# Substitutions in a nanobody against a DUF2190 family protein

The target was a DUF2190 family protein from Piscirickettsia: MILIPNGYLIPALPQPSPNLFGIAAADLSGSQNAAVSITKDGFTVTAAGKACDGILQNTPKKSEDCEIICSGAVKATAAGAITAGDYVKVASNGQLIQAAAGDTATGAALETAKAAGDLIGIHLIPNGYLILAAPSK

The starting nanobody, numbered sequentially along its chain, was: EVKLVESGGGLVQPGGSLRLSCAASGSDSIFRIMGWYRQTPGKQRDLVADILKNMKAIYGDSVKGRFTISRDNTKNTVYLQMNSLKPEDTAVYYCYGADSDFREYWGQGTQVTVSS

Here is the predicted structure of the unmutated complex.
């Protein structure tokens, strides 16, 4: 069981410990809790609207080791308001924002974000998935 | 106590179909997020499909067009209709859910085997 800030408890088992390892391809010391993607040179911040490989947990400088959560519940930085229970996508600087049908989802929000900079729990779904609208009635 | 209870797994021939069900028992409110993951031995769980209370959904690339996720909010139940099954769909399928307080739950898993 994993406790995240603000008292929310998340079961850790039976799922594997979902870390990726590698080096930072650029200075990521300002990118803690941001979406990151692997390249031939190491990890970089995920571009807006693109699929990520995980959420950065530490503050590495270029060529230092990254600690990355690639599945399960994780805290991530919001780029603005997000409604709990809805899908999120990558915005600028690897931060997450409310997504809509037609966007590429990187997870679902487990907490509401009120403003940019808020750190919220998400159910991470890496590799990017097209959000399909609810069927019409 | 809240539990996710899976059913519908089994053995099926290639090209066949199965329908998985997962009910959230013990909950007084409708789950906000429900979905299916699958795992083969020695690998991480992969998303199969996910669906929100408002019926927006996502699918893994390898199942899109063949699998359909749906849910019945009145029964707190999620379904996975699996068509055109292939040997590579063989895995343990796990139900996932987040309740109205966003506590997360996983089912025990149900085996799906696609084999001639």

Nothing was measured in a lab: every structure was predicted, and each effect was judged by how the model rated the interface.

## 1. Phe102Asn

With Phe102Asn in the nanobody's CDR3, the modelled interface deteriorated. Phe102 had rested against the target's Ala84, Gly85 and Leu110, whereas the variant could not be placed reliably. A small polar amide was probably a poor match for this nonpolar patch. The starting design remained the reference, the best design so far.

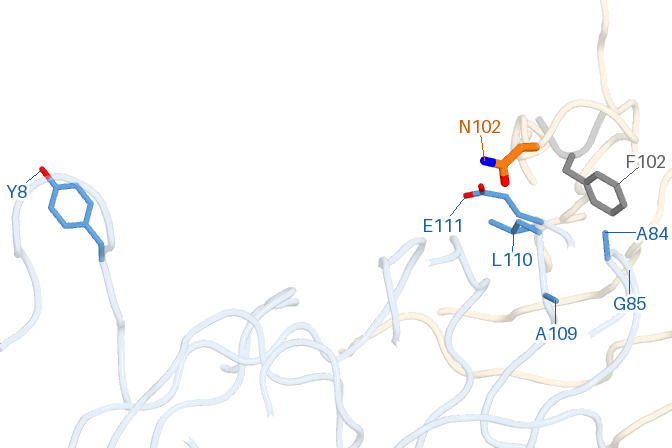
Phe102Asn near target Ala84, Gly85 and Leu110, with the old side chain in gray, the new one in orange and target residues in blue. Only one of the repeated predictions is pictured each time, with dashes for its possible hydrogen bonds; a bond that most other predictions lack is treated as absent in the text.

## 2. Lys56Leu, Phe102Tyr and Arg103Trp

Combining Lys56Leu in CDR2 with Phe102Tyr and Arg103Trp in CDR3 was predicted to weaken binding. Lys56 had formed a salt bridge with target Asp86 and leaned on Tyr87 and Ile131, while Arg103 had no consistent partner. Leucine cannot supply that charge, but with three substitutions and no dependable structure of the complex, the cause remained open.

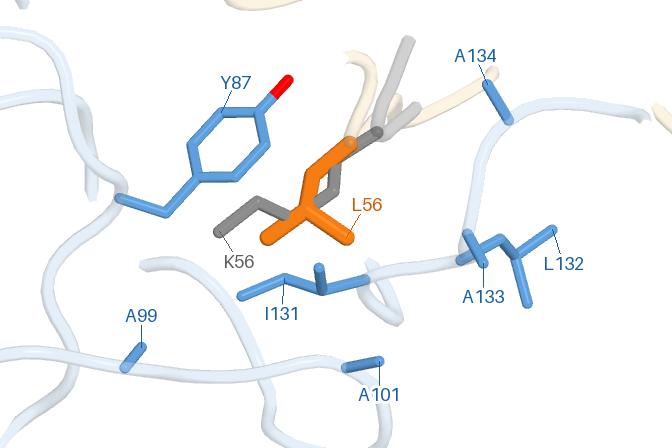
Lys56Leu beside target Tyr87, Ile131 and Ala134.

## 3. Ile58Leu

Ile58Leu in CDR2 left the nanobody less likely to bind, by the model. Ile58 had nestled among target Tyr87, Ile125, Tyr129 and Ile131, and with leucine the binding orientation became uncertain. The two side chains differ only in branching, which suggested that this hydrophobic cluster was sensitive to shape.

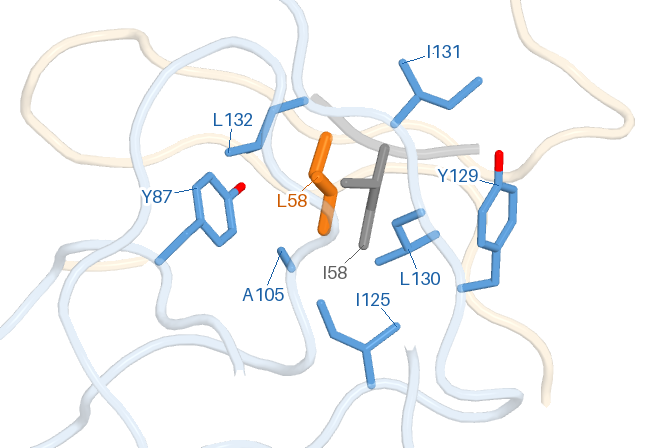
Ile58Leu among target Tyr87, Ile125, Tyr129 and Ile131.

## 4. Ile51Leu

The same exchange earlier in CDR2, Ile51Leu, made the modelled interface deteriorate sharply, and no convincing complex emerged. Ile51 had only grazed target Tyr87, so its contacts did not explain the loss. It may have supported the shape of CDR2 from within the nanobody.

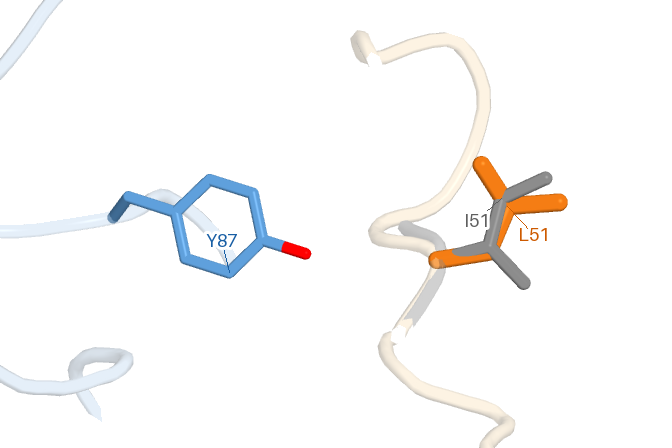
Ile51Leu near target Tyr87, with the variant laid onto the reference's pose.

## 5. Ala57Thr

Ala57Thr in CDR2 greatly improved the modelled interface, and this design became the reference. Both residues made the same backbone-to-backbone hydrogen bond with target Leu132, so no new contact accounted for the gain. Threonine favors extended backbones and may have steadied the pairing that was already there.

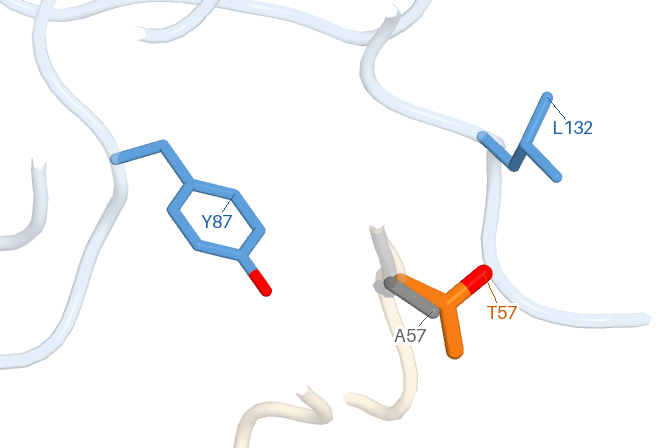
Ala57Thr with target Tyr87 and Leu132.

## 6. Lys56Asn

Predicted binding weakened with Lys56Asn in CDR2. Asparagine found a hydrogen bond to the backbone of target Ala134, but gave up the salt bridge to Asp86 and the packing against Tyr87 and Ile131. Lysine seemed to offer two useful things at once: a positive tip and a long nonpolar stem.

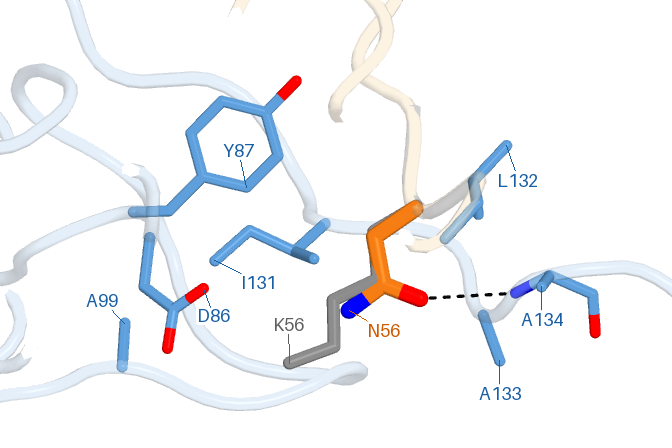
Lys56Asn near target Asp86, Tyr87, Ile131 and Ala134.

## 7. Tyr59Trp

By the model, Tyr59Trp in CDR2 made binding far less likely. Tyr59 had lain against target Leu132, but the tryptophan variant had no well-defined position on the target. The larger double ring may not have fitted there.

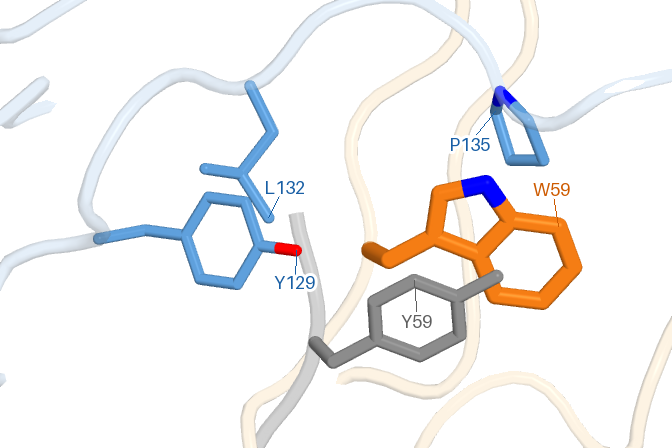
Tyr59Trp beside target Tyr129, Leu132 and Pro135.

## 8. Thr57Tyr, Tyr96Asn and Glu104Asp

This step joined Thr57Tyr in CDR2 with Tyr96Asn and Glu104Asp in CDR3, and the modelled interface deteriorated badly. Tyr57 kept the backbone hydrogen bond and added packing along target Leu132 to Pro135. However, Asn96 hardly reached target His123, which Tyr96 had both pressed against and hydrogen-bonded. Asp104 retained its own bond to His123 but lost touch with target Leu110.

The nanobody also shifted. Its Ile33 met target His123 and its Phe102 reached target Ala73 and Lys75, while its Asp50 lost all contact with target Tyr87. The losses apparently outweighed the new packing, though no single substitution could be blamed.

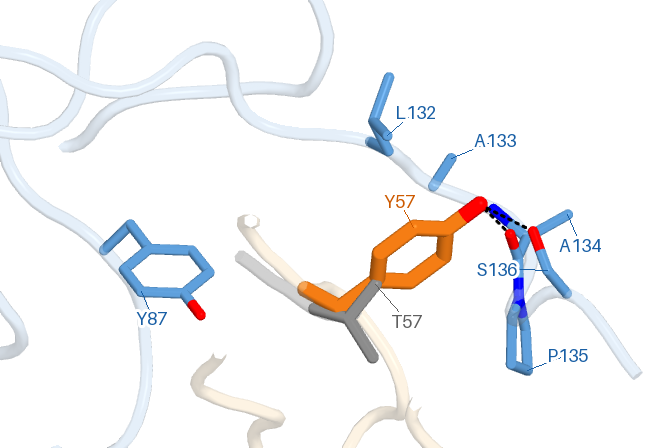
Thr57Tyr alongside target Leu132, Ala133, Ala134 and Pro135.

## 9. Ile51Phe

Ile51Phe in CDR2 was predicted to weaken binding severely. The model could not settle on a complex, and isoleucine's glancing contact with target Tyr87 again explained little. Since leucine and phenylalanine are both hydrophobic, the position probably depended on isoleucine's particular shape.

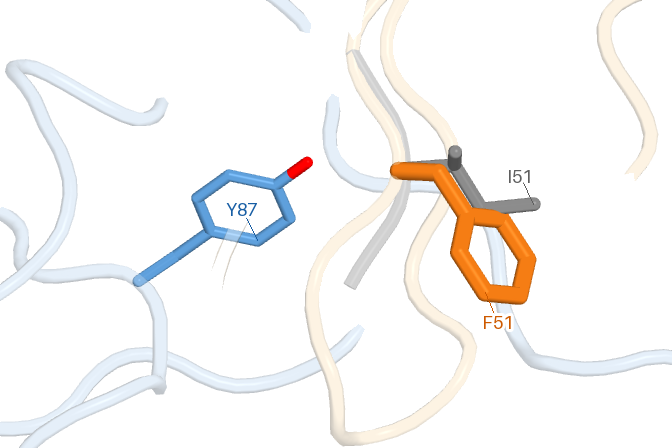
Ile51Phe near target Tyr87, with the variant superimposed on the reference's pose.

## 10. Asn54Ser

Asn54Ser in CDR2 made the nanobody more likely to bind, by the model, and was carried forward. Asn54 had brushed target Asp86 and Ala134, and serine brushed only Ala134. Elsewhere, the nanobody's framework residue Tyr37 picked up packing against target His123. The local contacts offered no clear explanation, although a smaller residue may have suited the CDR2 turn.

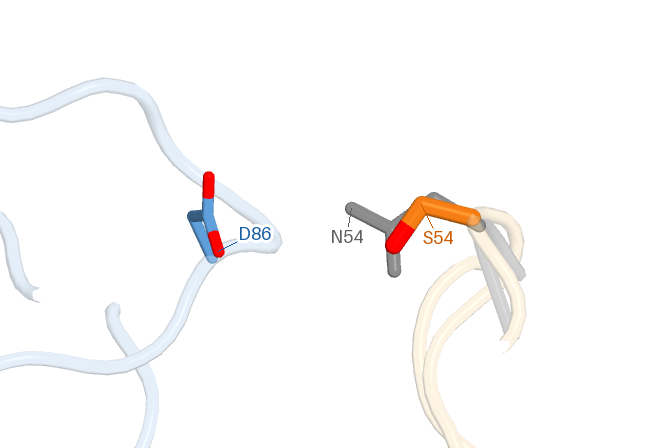
Asn54Ser near target Asp86.

## 11. Asp50Tyr

A steep drop in predicted binding followed Asp50Tyr in CDR2. Asp50 had held target Tyr87 through packing and hydrogen bonds, one involving backbone, and the variant yielded no trustworthy arrangement. A bulky ring probably crowded a spot that suited a short hydrogen-bond acceptor.

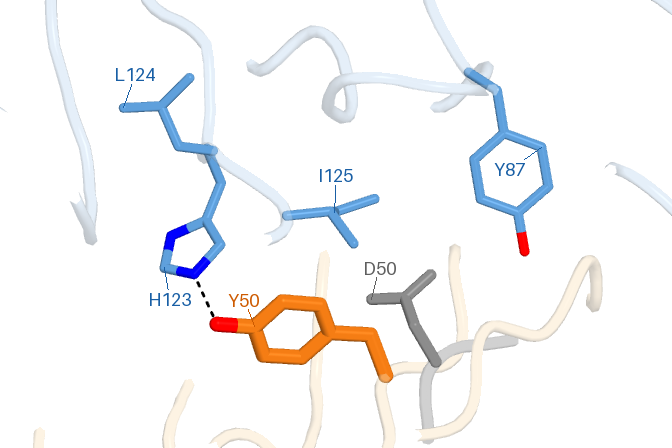
Asp50Tyr with target Tyr87, His123 and Ile125.

## 12. Leu52Ala, Lys53Ser and Phe102Val

Leu52Ala and Lys53Ser in CDR2, together with Phe102Val in CDR3, improved the modelled interface and gave a new reference. Ala52 let go of target Asp86 but stayed against Tyr87 and gained a backbone hydrogen bond to it. Ser53 bonded to the backbone of target Gly85, where Lys53 had made no lasting contact.

The nanobody sat differently, too. Val102 touched target Leu110, Glu111 and Gly121, leaving Ala84 and Gly85 to Arg32 of CDR1, which also hydrogen-bonded to the Leu110 backbone. The nanobody's Tyr37, Leu47 and Glu104 lost their packing against target His123, Ile125 and Leu110, respectively. Smaller side chains may have let CDR2 settle closer, but the credit belonged to the three substitutions as a group.

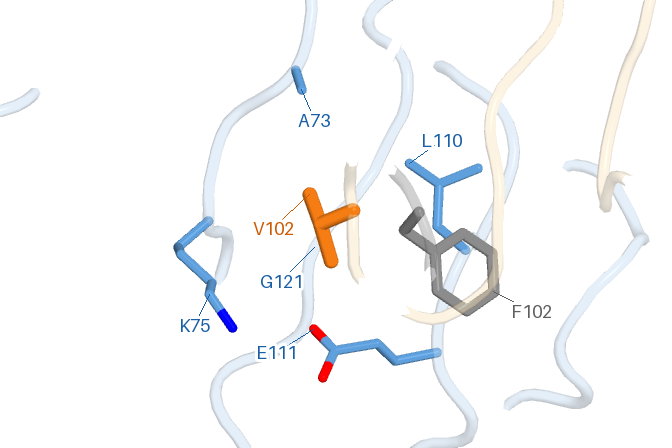
Phe102Val near target Leu110, Glu111 and Gly121, with the old binder laid onto the new pose.

## 13. Ala98Pro

With Ala98Pro in CDR3, the model rated binding much less likely. Proline touched target Leu110 as alanine had, and the nanobody's Ile33 even gained contact with target Ala108, so the contacts did not account for the result. Proline restricts the backbone and lacks an amide hydrogen, which may have strained the base of CDR3.

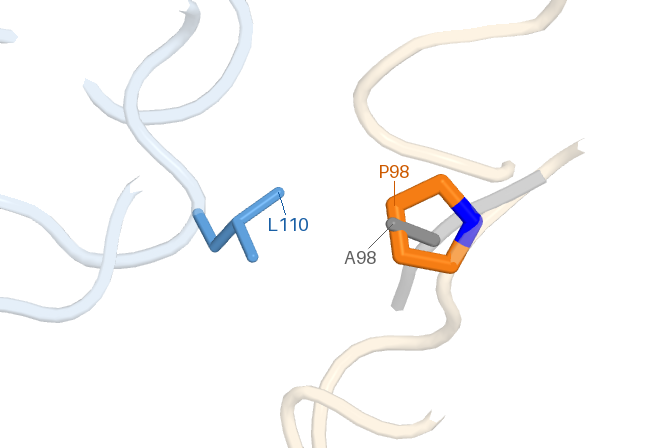
Ala98Pro beside target Leu110.

## 14. Ser54Lys, Tyr59Phe and Ala98Leu

After Ser54Lys and Tyr59Phe in CDR2 and Ala98Leu in CDR3, the modelled interface deteriorated greatly. In the reference, Ser54 had come to share a backbone hydrogen bond with target Gly85 while also touching and bonding to Asp86. Tyr59 and Ala98 lay against target Leu132 and Leu110, respectively. The variant's placement was unclear. Lysine or leucine may have been too large, but the three effects could not be separated.

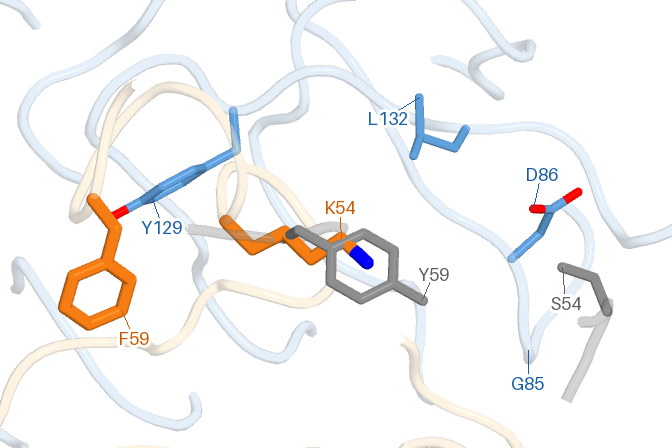
Ser54Lys and Tyr59Phe with target Gly85, Asp86, Tyr129 and Leu132, the variant overlaid on the reference's pose.

## 15. Arg32Leu

Arg32Leu in CDR1 left predicted binding essentially unchanged, and the reference kept its arginine. Leucine preserved the packing against target Ala84, Gly85 and Leu110 without the hydrogen bond to the Leu110 backbone. Covering this patch appeared to matter more than that bond.

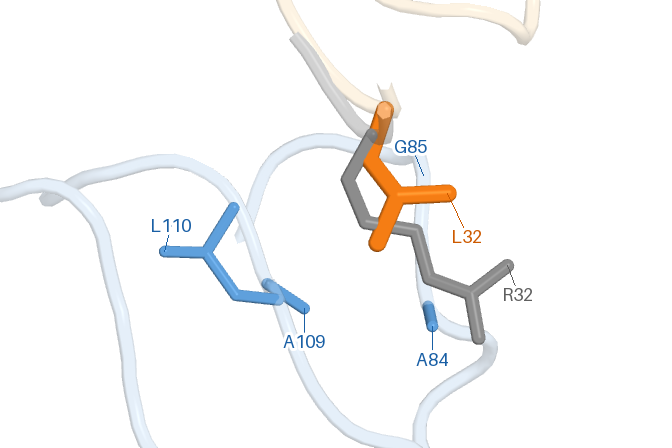
Arg32Leu against target Ala84, Gly85 and Leu110.

## The final design and what the target wanted

The best design came from step 12 and carried Leu52Ala, Lys53Ser, Asn54Ser, Ala57Thr and Phe102Val. Its interface was confidently predicted, and by the model it was far more likely to bind than the starting nanobody.

Its sequence was: EVKLVESGGGLVQPGGSLRLSCAASGSDSIFRIMGWYRQTPGKQRDLVADIASSMKTIYGDSVKGRFTISRDNTKNTVYLQMNSLKPEDTAVYYCYGADSDVREYWGQGTQVTVSS

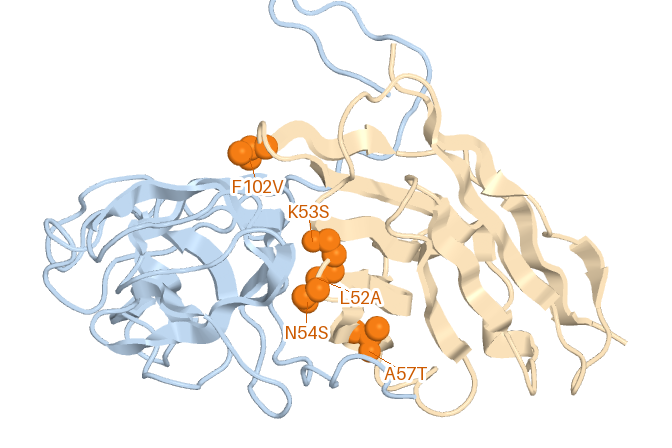
The final complex, with the target in pale blue, the binder in pale orange and side chains that differ from the start as orange spheres.

The predictions favored an interface carried mainly by CDR2. Against target Gly85 to Tyr87, they favored a short hydrogen-bonding Asp50, small residues at 52 to 54, and a long, positive Lys56 to pair with target Asp86. Further along, they favored Thr57 pairing with the backbone of target Leu132, Tyr59 resting on that same residue, and Ile58 filling the neighboring hydrophobic cluster.

Around target Leu110, the preference was for nonpolar contact from the binder's compact Ala98 and Val102, with either arginine or leucine at position 32. Target His123 was met by the binder's aromatic Tyr96 and hydrogen-bonding Glu104, though these were changed only in combination.

The predictions argued against replacing the binder's Ile51 or Ile58 even with leucine, removing the charge at 56, enlarging 50 or 59, or placing proline at 98 or asparagine at 102.